Nanobody recognition of a 3-hydroxyacyl-ACP dehydratase

An isoleucine touched by all three binding loops of a nanobody marked this site on 3-hydroxyacyl-ACP dehydratase from Mucilaginibacter. It lay on a face of β-strands, among asparagines and lysines. Every structure and binding effect described here was computed, not measured.

Target sequence: MLKNSLFAITTIARQEMVIEAVVTINADDEIFEGHFPGHPVLPGACMLQIIKEVLQEALGEQLILKKASSIKFLMQVDPTIINSLKININYKKIDASVEIIAAIMAGESACLKLKAIFVKLT

Starting nanobody: QVQLVESGGGLVQVGGSLRLSCVVSGSNFLLADAGWYRQAPGKRREMVADIDFDDSITYAGSVKGRFTISRDNAKKTSYLQMNNVKPEDTGVYYCRLSDFVEYWGQGTQVTVSS

In silico complex, binder last:
């Protein structure tokens, strides 16, 4: 769980089937010592985990990634330069499944675009 | 409610150029796929160009190299630049937007004359 360690949710709002969140990245997190020394870069796997944890927070549910049908990494994030990210999620619930279309934004630039299916644990 | 408003249609000479615009309101345009379709009289509606939410682009073979699709996420607008138009490009051009649901504009007429 990366929330309250690597990142913090500063705002989160849900209206109908849309989730909008702002997160801050902890540039002093130990993950950046190994990724990469002298050139910190937010790992792509962490970007996916941020989306999952925001989705779980907004829906009040525990989720497991079932399938990522489209993942596009568009821009590297140096947390010493970019300390705030916007998370945009459209979702659709079908039984125990949650289908999403999501993006992580740094200002007007997309860092990640994702289409995925999650399933509820409970 | 999602609304798609096409503009830029009209009369254009063979070999000429025309730019279609589709302004979208009431949706999360950033996360949607956008496209342009057309329908000539007595024919089925056909894909002309698609631009995915990840900016991957697909063209119909008949327009490749002549038409260009683009999008401006800040203006929630998709564009179809039509160059070197031919008589067979005549038809009603429809803007499409898709996320979990498909949305269509009402269409704009393009007529290619010699």
């Amino acid at each position: 769980m990366l929330k309250n360690s690597l990142f913090a949710i500063t705002t989160i709002a849900r209206q109908e089937m849309v989730i909008e969140a702002v997160v801050t990245i902890n540039a002093d997190d130990e993950i950046f010592e190994g990724h990469f020394p002298g050139h910190p870069v937010l790992p792509g796997a962490c970007m996916l985990q941020i989306i999952k944890e925001v989705l779980q927070e907004a829906l009040g549910e525990q989720l497991i990634l079932k399938k990522a049908s489209s993942i596009k990494f568009l821009m590297q994030v140096d947390p010493t330069i970019i300390n705030s990210l916007k998370i945009n999620i459209n979702y659709k619930k079908i039984d125990a499944s949650v289908e999403i279309i999501a993006a992580i934004m740094a200002g007007e630039s997309a860092c990640l675009k994702l289409k995925a299916i999650f399933v509820k644990l409970t | 409610q999602v609304q798609l408003v096409e503009s830029g249609g009209g009369l254009v000479q063979v070999g000429g150029s025309l730019r279609l615009s589709c302004v979208v309101s009431g949706s999360n345009f950033l996360l949607a796929d956008a496209g342009w379709y057309r329908q000539a009289p007595g024919k089925r509606r056909e894909m002309v160009a698609d631009i995915d939410f990840d900016d991957s682009i697909t063209y119909a073979g008949s327009v490749k190299g002549r038409f260009t699709i683009s999008r401006d996420n800040a203006k929630k607008t998709s564009y179809l630049q039509m160059n070197n138009v031919k008589p067979e490009d005549t038809g009603v051009y429809y803007c499409r937007l898709s996320d979990f649901v498909e949305y269509w504009g009402q269409g704009t007429q393009v007529t290619v004359s010699s």

Residues are numbered sequentially along each chain, not by an antibody scheme. Leu31 in the nanobody's CDR1, Phe53 in CDR2 and Phe100 in CDR3 converged on the target's Ile101. Each step edited the best design so far, called the reference, and was compared with it.

The first step, Asp54Asn with Asp55Tyr in CDR2, scored below the starting design. Asn54 traded a backbone hydrogen bond to the target's Lys72 for a bond to Ser70 and packing against Lys72 and Lys113. Tyr55, like the aspartate, only grazed Lys113. Removing two negative charges beside these lysines may have been the cost.

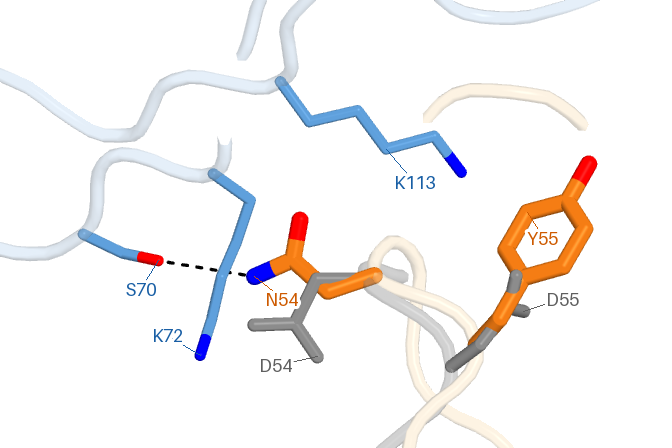
Asp54Asn and Asp55Tyr near Ser70, Lys72 and Lys113, with old side chains gray, new ones orange and target residues blue. Each close-up shows one of several predicted models, with close polar atoms joined by dashes; a bond that most other predictions lack is treated as absent in the text.

Asp54Glu, paired with Asp99Gly in CDR3, was predicted to be advantageous, and both edits entered the reference. The longer Glu54 formed a salt bridge with the target's Lys72 and a hydrogen bond to Ser70, while position 99 had little contact before or after. The added reach was a plausible benefit, but neither edit was tested alone.

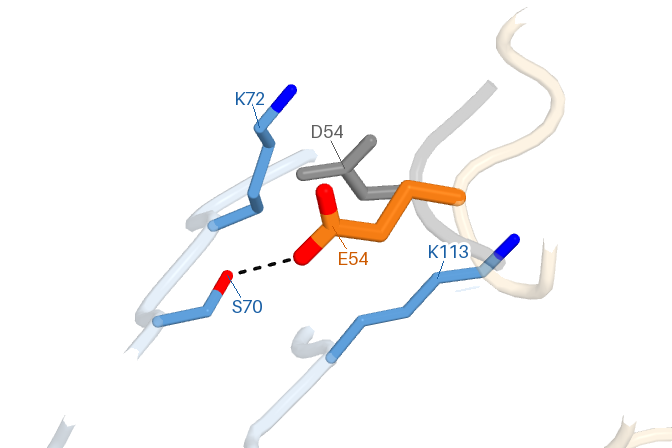
Asp54Glu beside the target's Ser70, Lys72 and Lys113.

Leu31Tyr and Asp55Ser together scored far below the new reference. Leu31 had rested on the target's Asn88 to Asn90 and Ile101 to Ala103, and Asp55 had by now formed a salt bridge with Lys113. The variant could not be placed reliably on the target, so crowding and lost charge remained only possible causes.

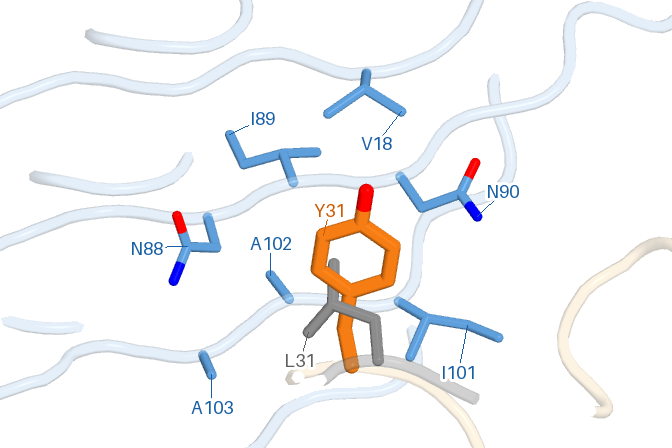
Leu31Tyr near the target's Asn88, Asn90, Ile101 and Ala103.

Leu30Gln, in CDR1, was predicted to be damaging. Leucine had packed against the target's Asn88 and Met105, whereas glutamine merely brushed Asn88. A polar amide was probably a poor partner for the nonpolar methionine, and small gains in CDR2 did not compensate.

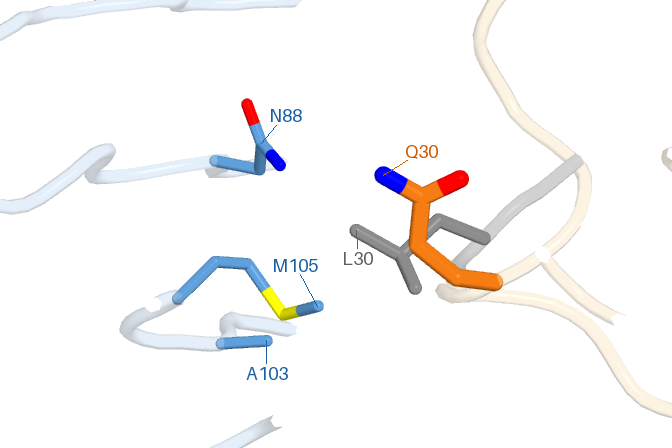
Leu30Gln with the target's Asn88, Ala103 and Met105.

The combination of Leu31Phe and Glu54Lys scored below the reference. Phe31 reached the target's Val18 but left Ala102 and Ala103. Lys54 still bonded to Ser70, but replaced the salt bridge to Lys72 with a backbone hydrogen bond and brought like charges together. Either edit could have been responsible.

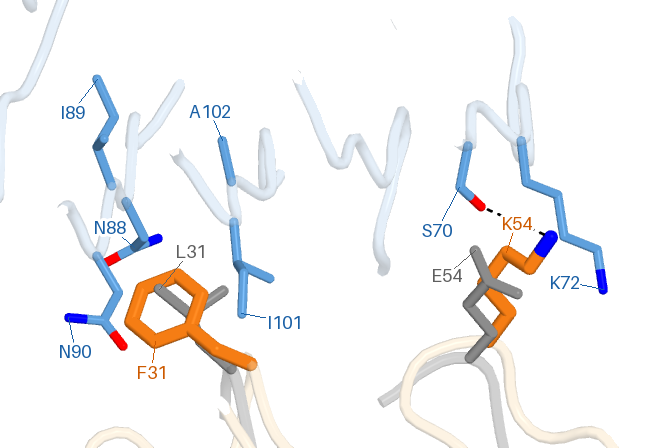
Leu31Phe and Glu54Lys near the target's Asn88, Ile101, Ser70 and Lys72.

Asp55Thr was predicted to be severely damaging. The salt bridge to the target's Lys113 vanished, leaving threonine in faint contact with that lysine and Leu74. Because this edit came alone, it pointed to a need for the carboxylate, whose charge a hydroxyl cannot supply.

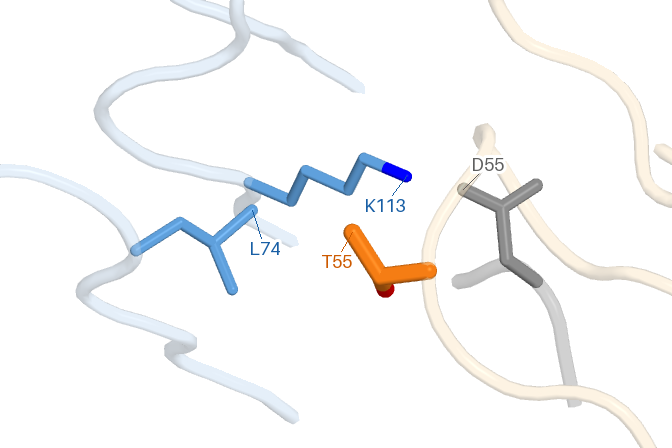
Asp55Thr beside the target's Leu74 and Lys113.

Leu31Val scored above the reference and was carried forward. Valine gave up the target's Ile89 and Ala103 but kept Asn88, Asn90, Ile101 and Ala102. Elsewhere, the nanobody's Ser27 met Glu20, Phe53 reached Ala102, and Phe100 gained a backbone hydrogen bond to Asn90. The shorter side chain may have let all three loops settle closer.

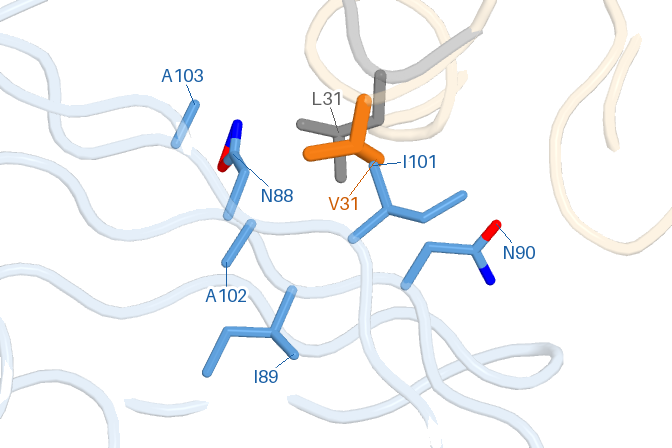
Leu31Val over the target's Asn88, Asn90, Ile101 and Ala102.

At the same position, Val31Phe was predicted to be damaging. The ring added the target's Val18 and Ile89 but lost Ala102, and the nanobody's Ser27, Leu30 and Phe53 each lost a packing partner. Bulk here seemed to hold the neighbours away from the surface.

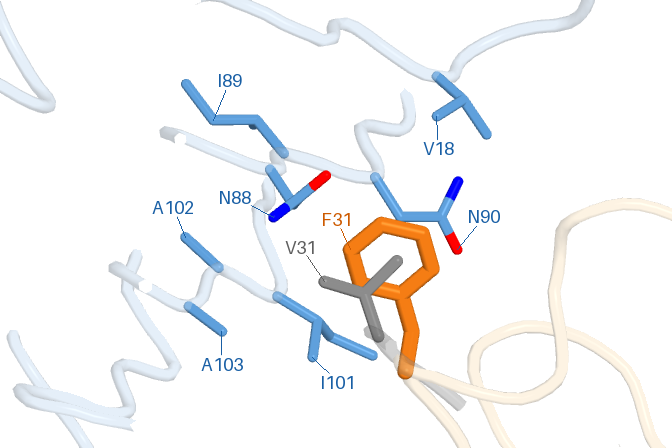
Val31Phe near the target's Val18, Ile89, Ile101 and Ala102.

In CDR3, Phe100Ile scored far below the reference. Phenylalanine had spanned the target's Asn90 to Lys92 and Glu99 to Ile101. Isoleucine kept all of these except Ile100, and the salt bridge from the nanobody's Glu54 also lapsed. Such modest changes hardly explained the size of the drop, though a flat ring may cover two strands better than a branched chain.

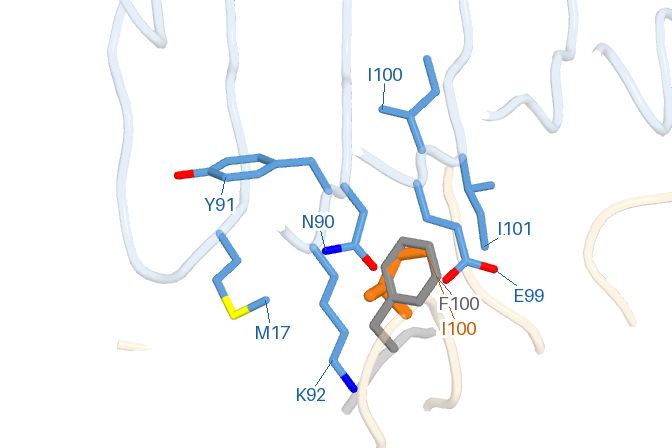
Phe100Ile against the target's Asn90, Tyr91, Lys92 and Ile101.

For Phe100Asn, the predicted effect was severely damaging. Asparagine hydrogen-bonded to the target's Asn90 and the backbone of Tyr91, but no longer packed on Glu99, Ile100 or Ile101. The nanobody's Phe53 and Glu54 lost contacts too. Polar bonds apparently could not replace a broad nonpolar surface.

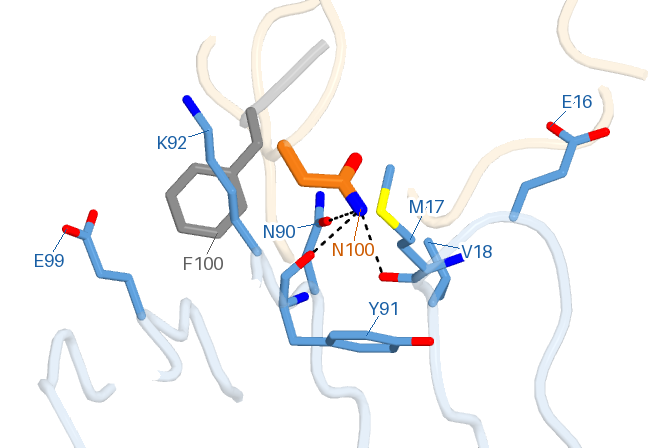
Phe100Asn near the target's Asn90, Tyr91, Lys92 and Glu99.

Ser27Asn, in CDR1, was predicted to be tolerated, scoring about level with the reference, which stayed in place. Its contact moved from the target's Glu20 to Val18. The salt bridge from the nanobody's Glu54 disappeared without evident cost, suggesting that this ion pair was not essential.

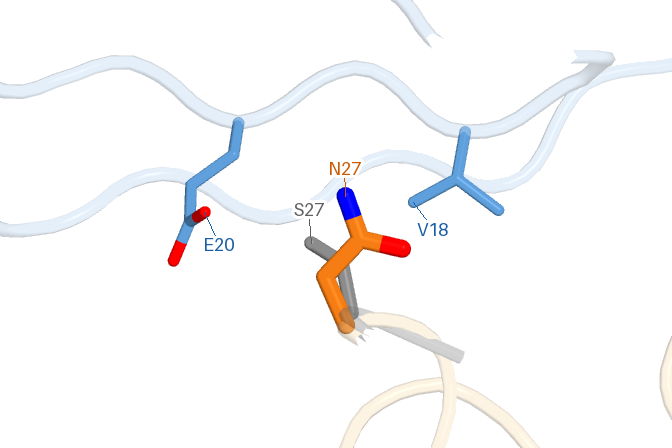
Ser27Asn with the target's Val18 and Glu20.

Gly99Val scored far below the reference. Valine packed on the target's Asn90, which glycine had scarcely reached, but the nanobody's Val31 lost both Asn88 and Asn90 as the surrounding contacts shifted. Since aspartate had been accommodated here earlier, the trouble may have been valine's branching next to the backbone.

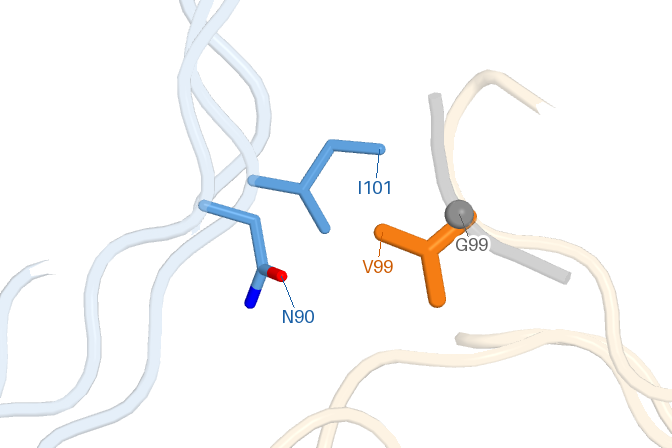
Gly99Val beside the target's Asn90 and Ile101.

Two CDR3 edits, Val101Arg and Tyr103His, were jointly predicted to be damaging. Arginine packed on the target's Met17, which valine had only skimmed, while histidine lost tyrosine's faint contact with Glu16. These peripheral changes offered no clear explanation.

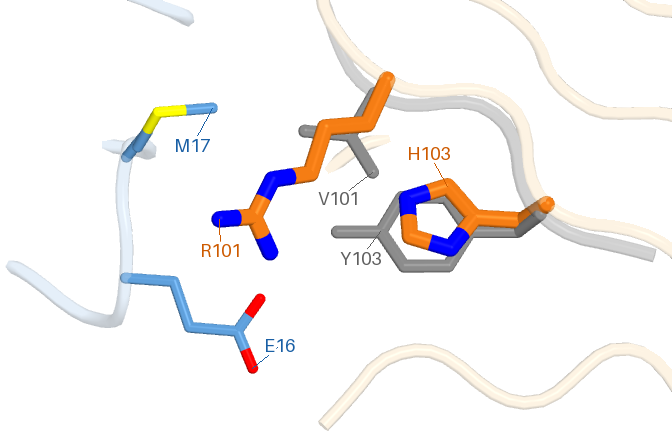
Val101Arg and Tyr103His near the target's Glu16 and Met17.

Leu30Ile with Phe53Trp scored below the reference. Ile30 kept the target's Met105 but lost Asn88. Trp53 held the backbone hydrogen bond to Lys113 and exchanged Ala102 for Leu114, while the nanobody's Phe100 lost its bond to Asn90. The larger ring may have shifted the fit, but its effect could not be separated from that of Ile30.

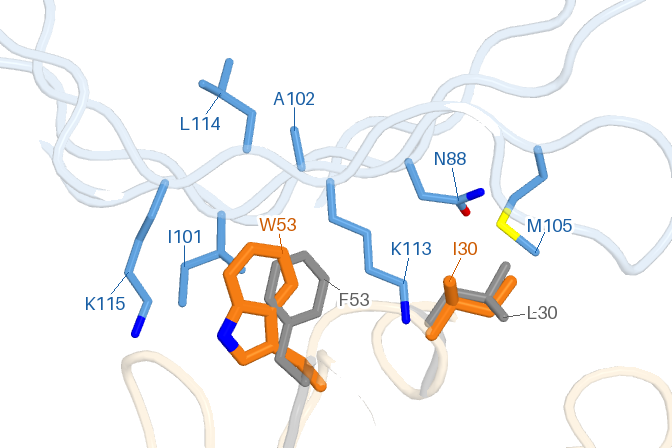
Phe53Trp and Leu30Ile near the target's Ile101, Lys113, Asn88 and Met105.

Phe53Tyr alone was predicted to be damaging. Tyrosine gained a hydrogen bond to the backbone of the target's Leu114 and stayed against Ile101, Lys113 and Lys115, but lost Ala102, as tryptophan had. The space seemed to suit an unadorned phenyl ring, and the new bond may not have repaid the cost of burying a hydroxyl.

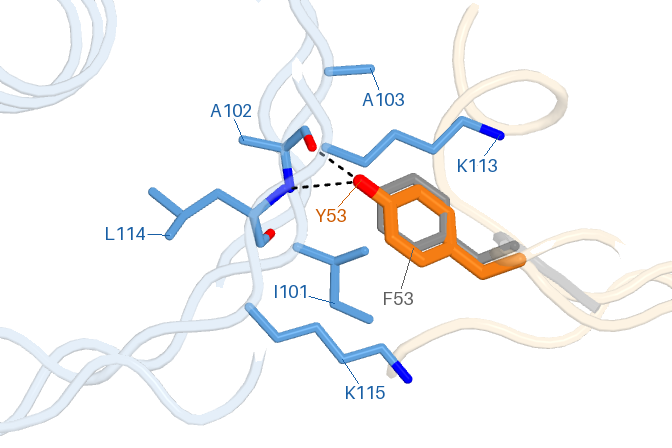
Phe53Tyr among the target's Ile101, Ala102, Lys113, Leu114 and Lys115.

Asn28Ser and Glu54Asp together scored below the reference. Position 28, in CDR1, stayed at the fringe of the target's Val18. Asp54 kept the salt bridge to Lys72 but lost the hydrogen bond to Ser70. This hinted that length mattered at position 54, although the CDR1 edit could have contributed.

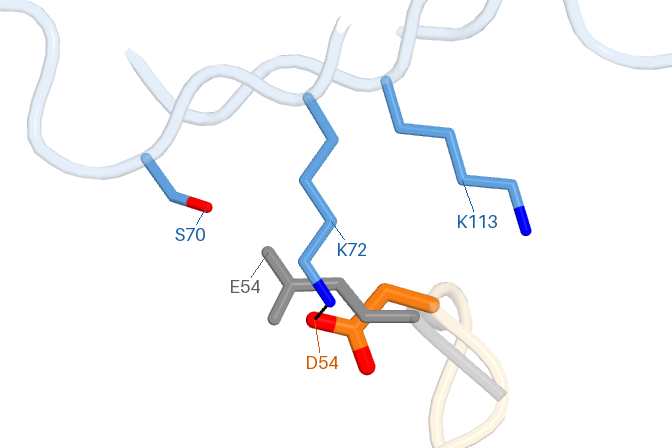
Glu54Asp beside the target's Ser70, Lys72 and Lys113.

Asp55Thr, now made in the design carrying Val31, scored far below the reference. Once more the salt bridge to the target's Lys113 dwindled to a glancing contact, and the nanobody's Leu30 and Phe53 slipped from Met105 and Ala102. The repeated result strengthened the case for a negative charge here.

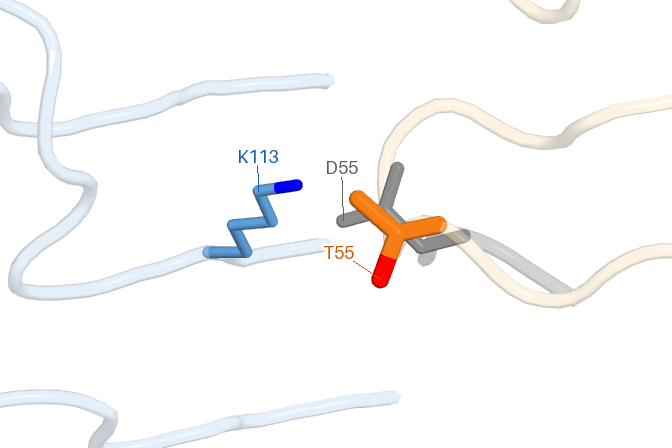
Asp55Thr next to the target's Lys113.

Leu30Phe was predicted to be advantageous and became the reference. The ring packed on the same target residues as leucine, Asn88 and Met105, perhaps more fully, since aromatic faces pair well with methionine sulfur. The nanobody's framework residue Asn73 gained a hydrogen bond to the backbone of Glu108, while Ser27 lost its packing on Glu20 and Glu54 its salt bridge.

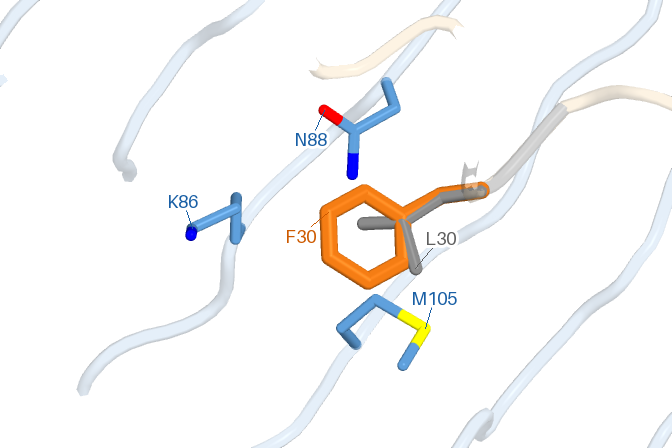
Leu30Phe with the target's Lys86, Asn88 and Met105.

That design was the best overall. It carried Leu30Phe, Leu31Val, Asp54Glu and Asp99Gly, scored far above the start, and had a confidently predicted interface.

Final nanobody: QVQLVESGGGLVQVGGSLRLSCVVSGSNFFVADAGWYRQAPGKRREMVADIDFEDSITYAGSVKGRFTISRDNAKKTSYLQMNNVKPEDTGVYYCRLSGFVEYWGQGTQVTVSS

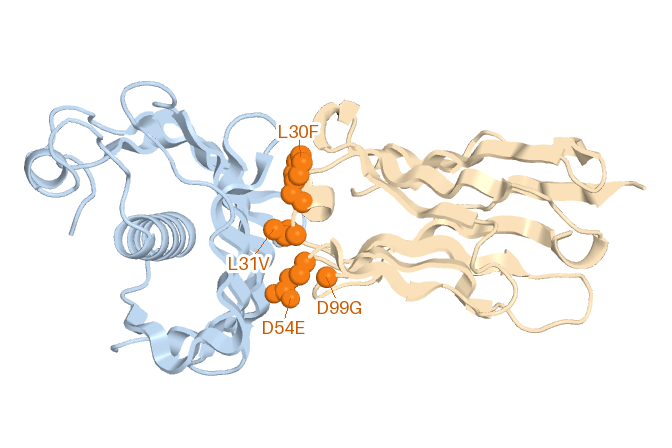
The final complex, with the target pale blue, the nanobody pale orange and the side chains that differ from the start as orange spheres.

The predictions favored a nonpolar cluster around the target's Ile101, with each binder side chain matched to its space. Phe100 spanned the strands bearing Asn90 and Ile101, Phe53 lay between Ile101 and the lysines at 113 and 115, and Phe30 covered Asn88 and Met105. Position 31 did best with a compact valine. Beside this cluster, the models favored Asp55 paired with the target's Lys113 and, less certainly, Glu54 reaching Ser70 and Lys72, along with glycine at binder position 99.

The choices to avoid, by the same predictions, were an uncharged residue at binder position 55, loss of the ring at 100, valine at 99, a polar amide at 30, and larger rings at 53 or any ring at 31. An extra contact or hydrogen bond was generally not favored when it came at the expense of the surrounding packing.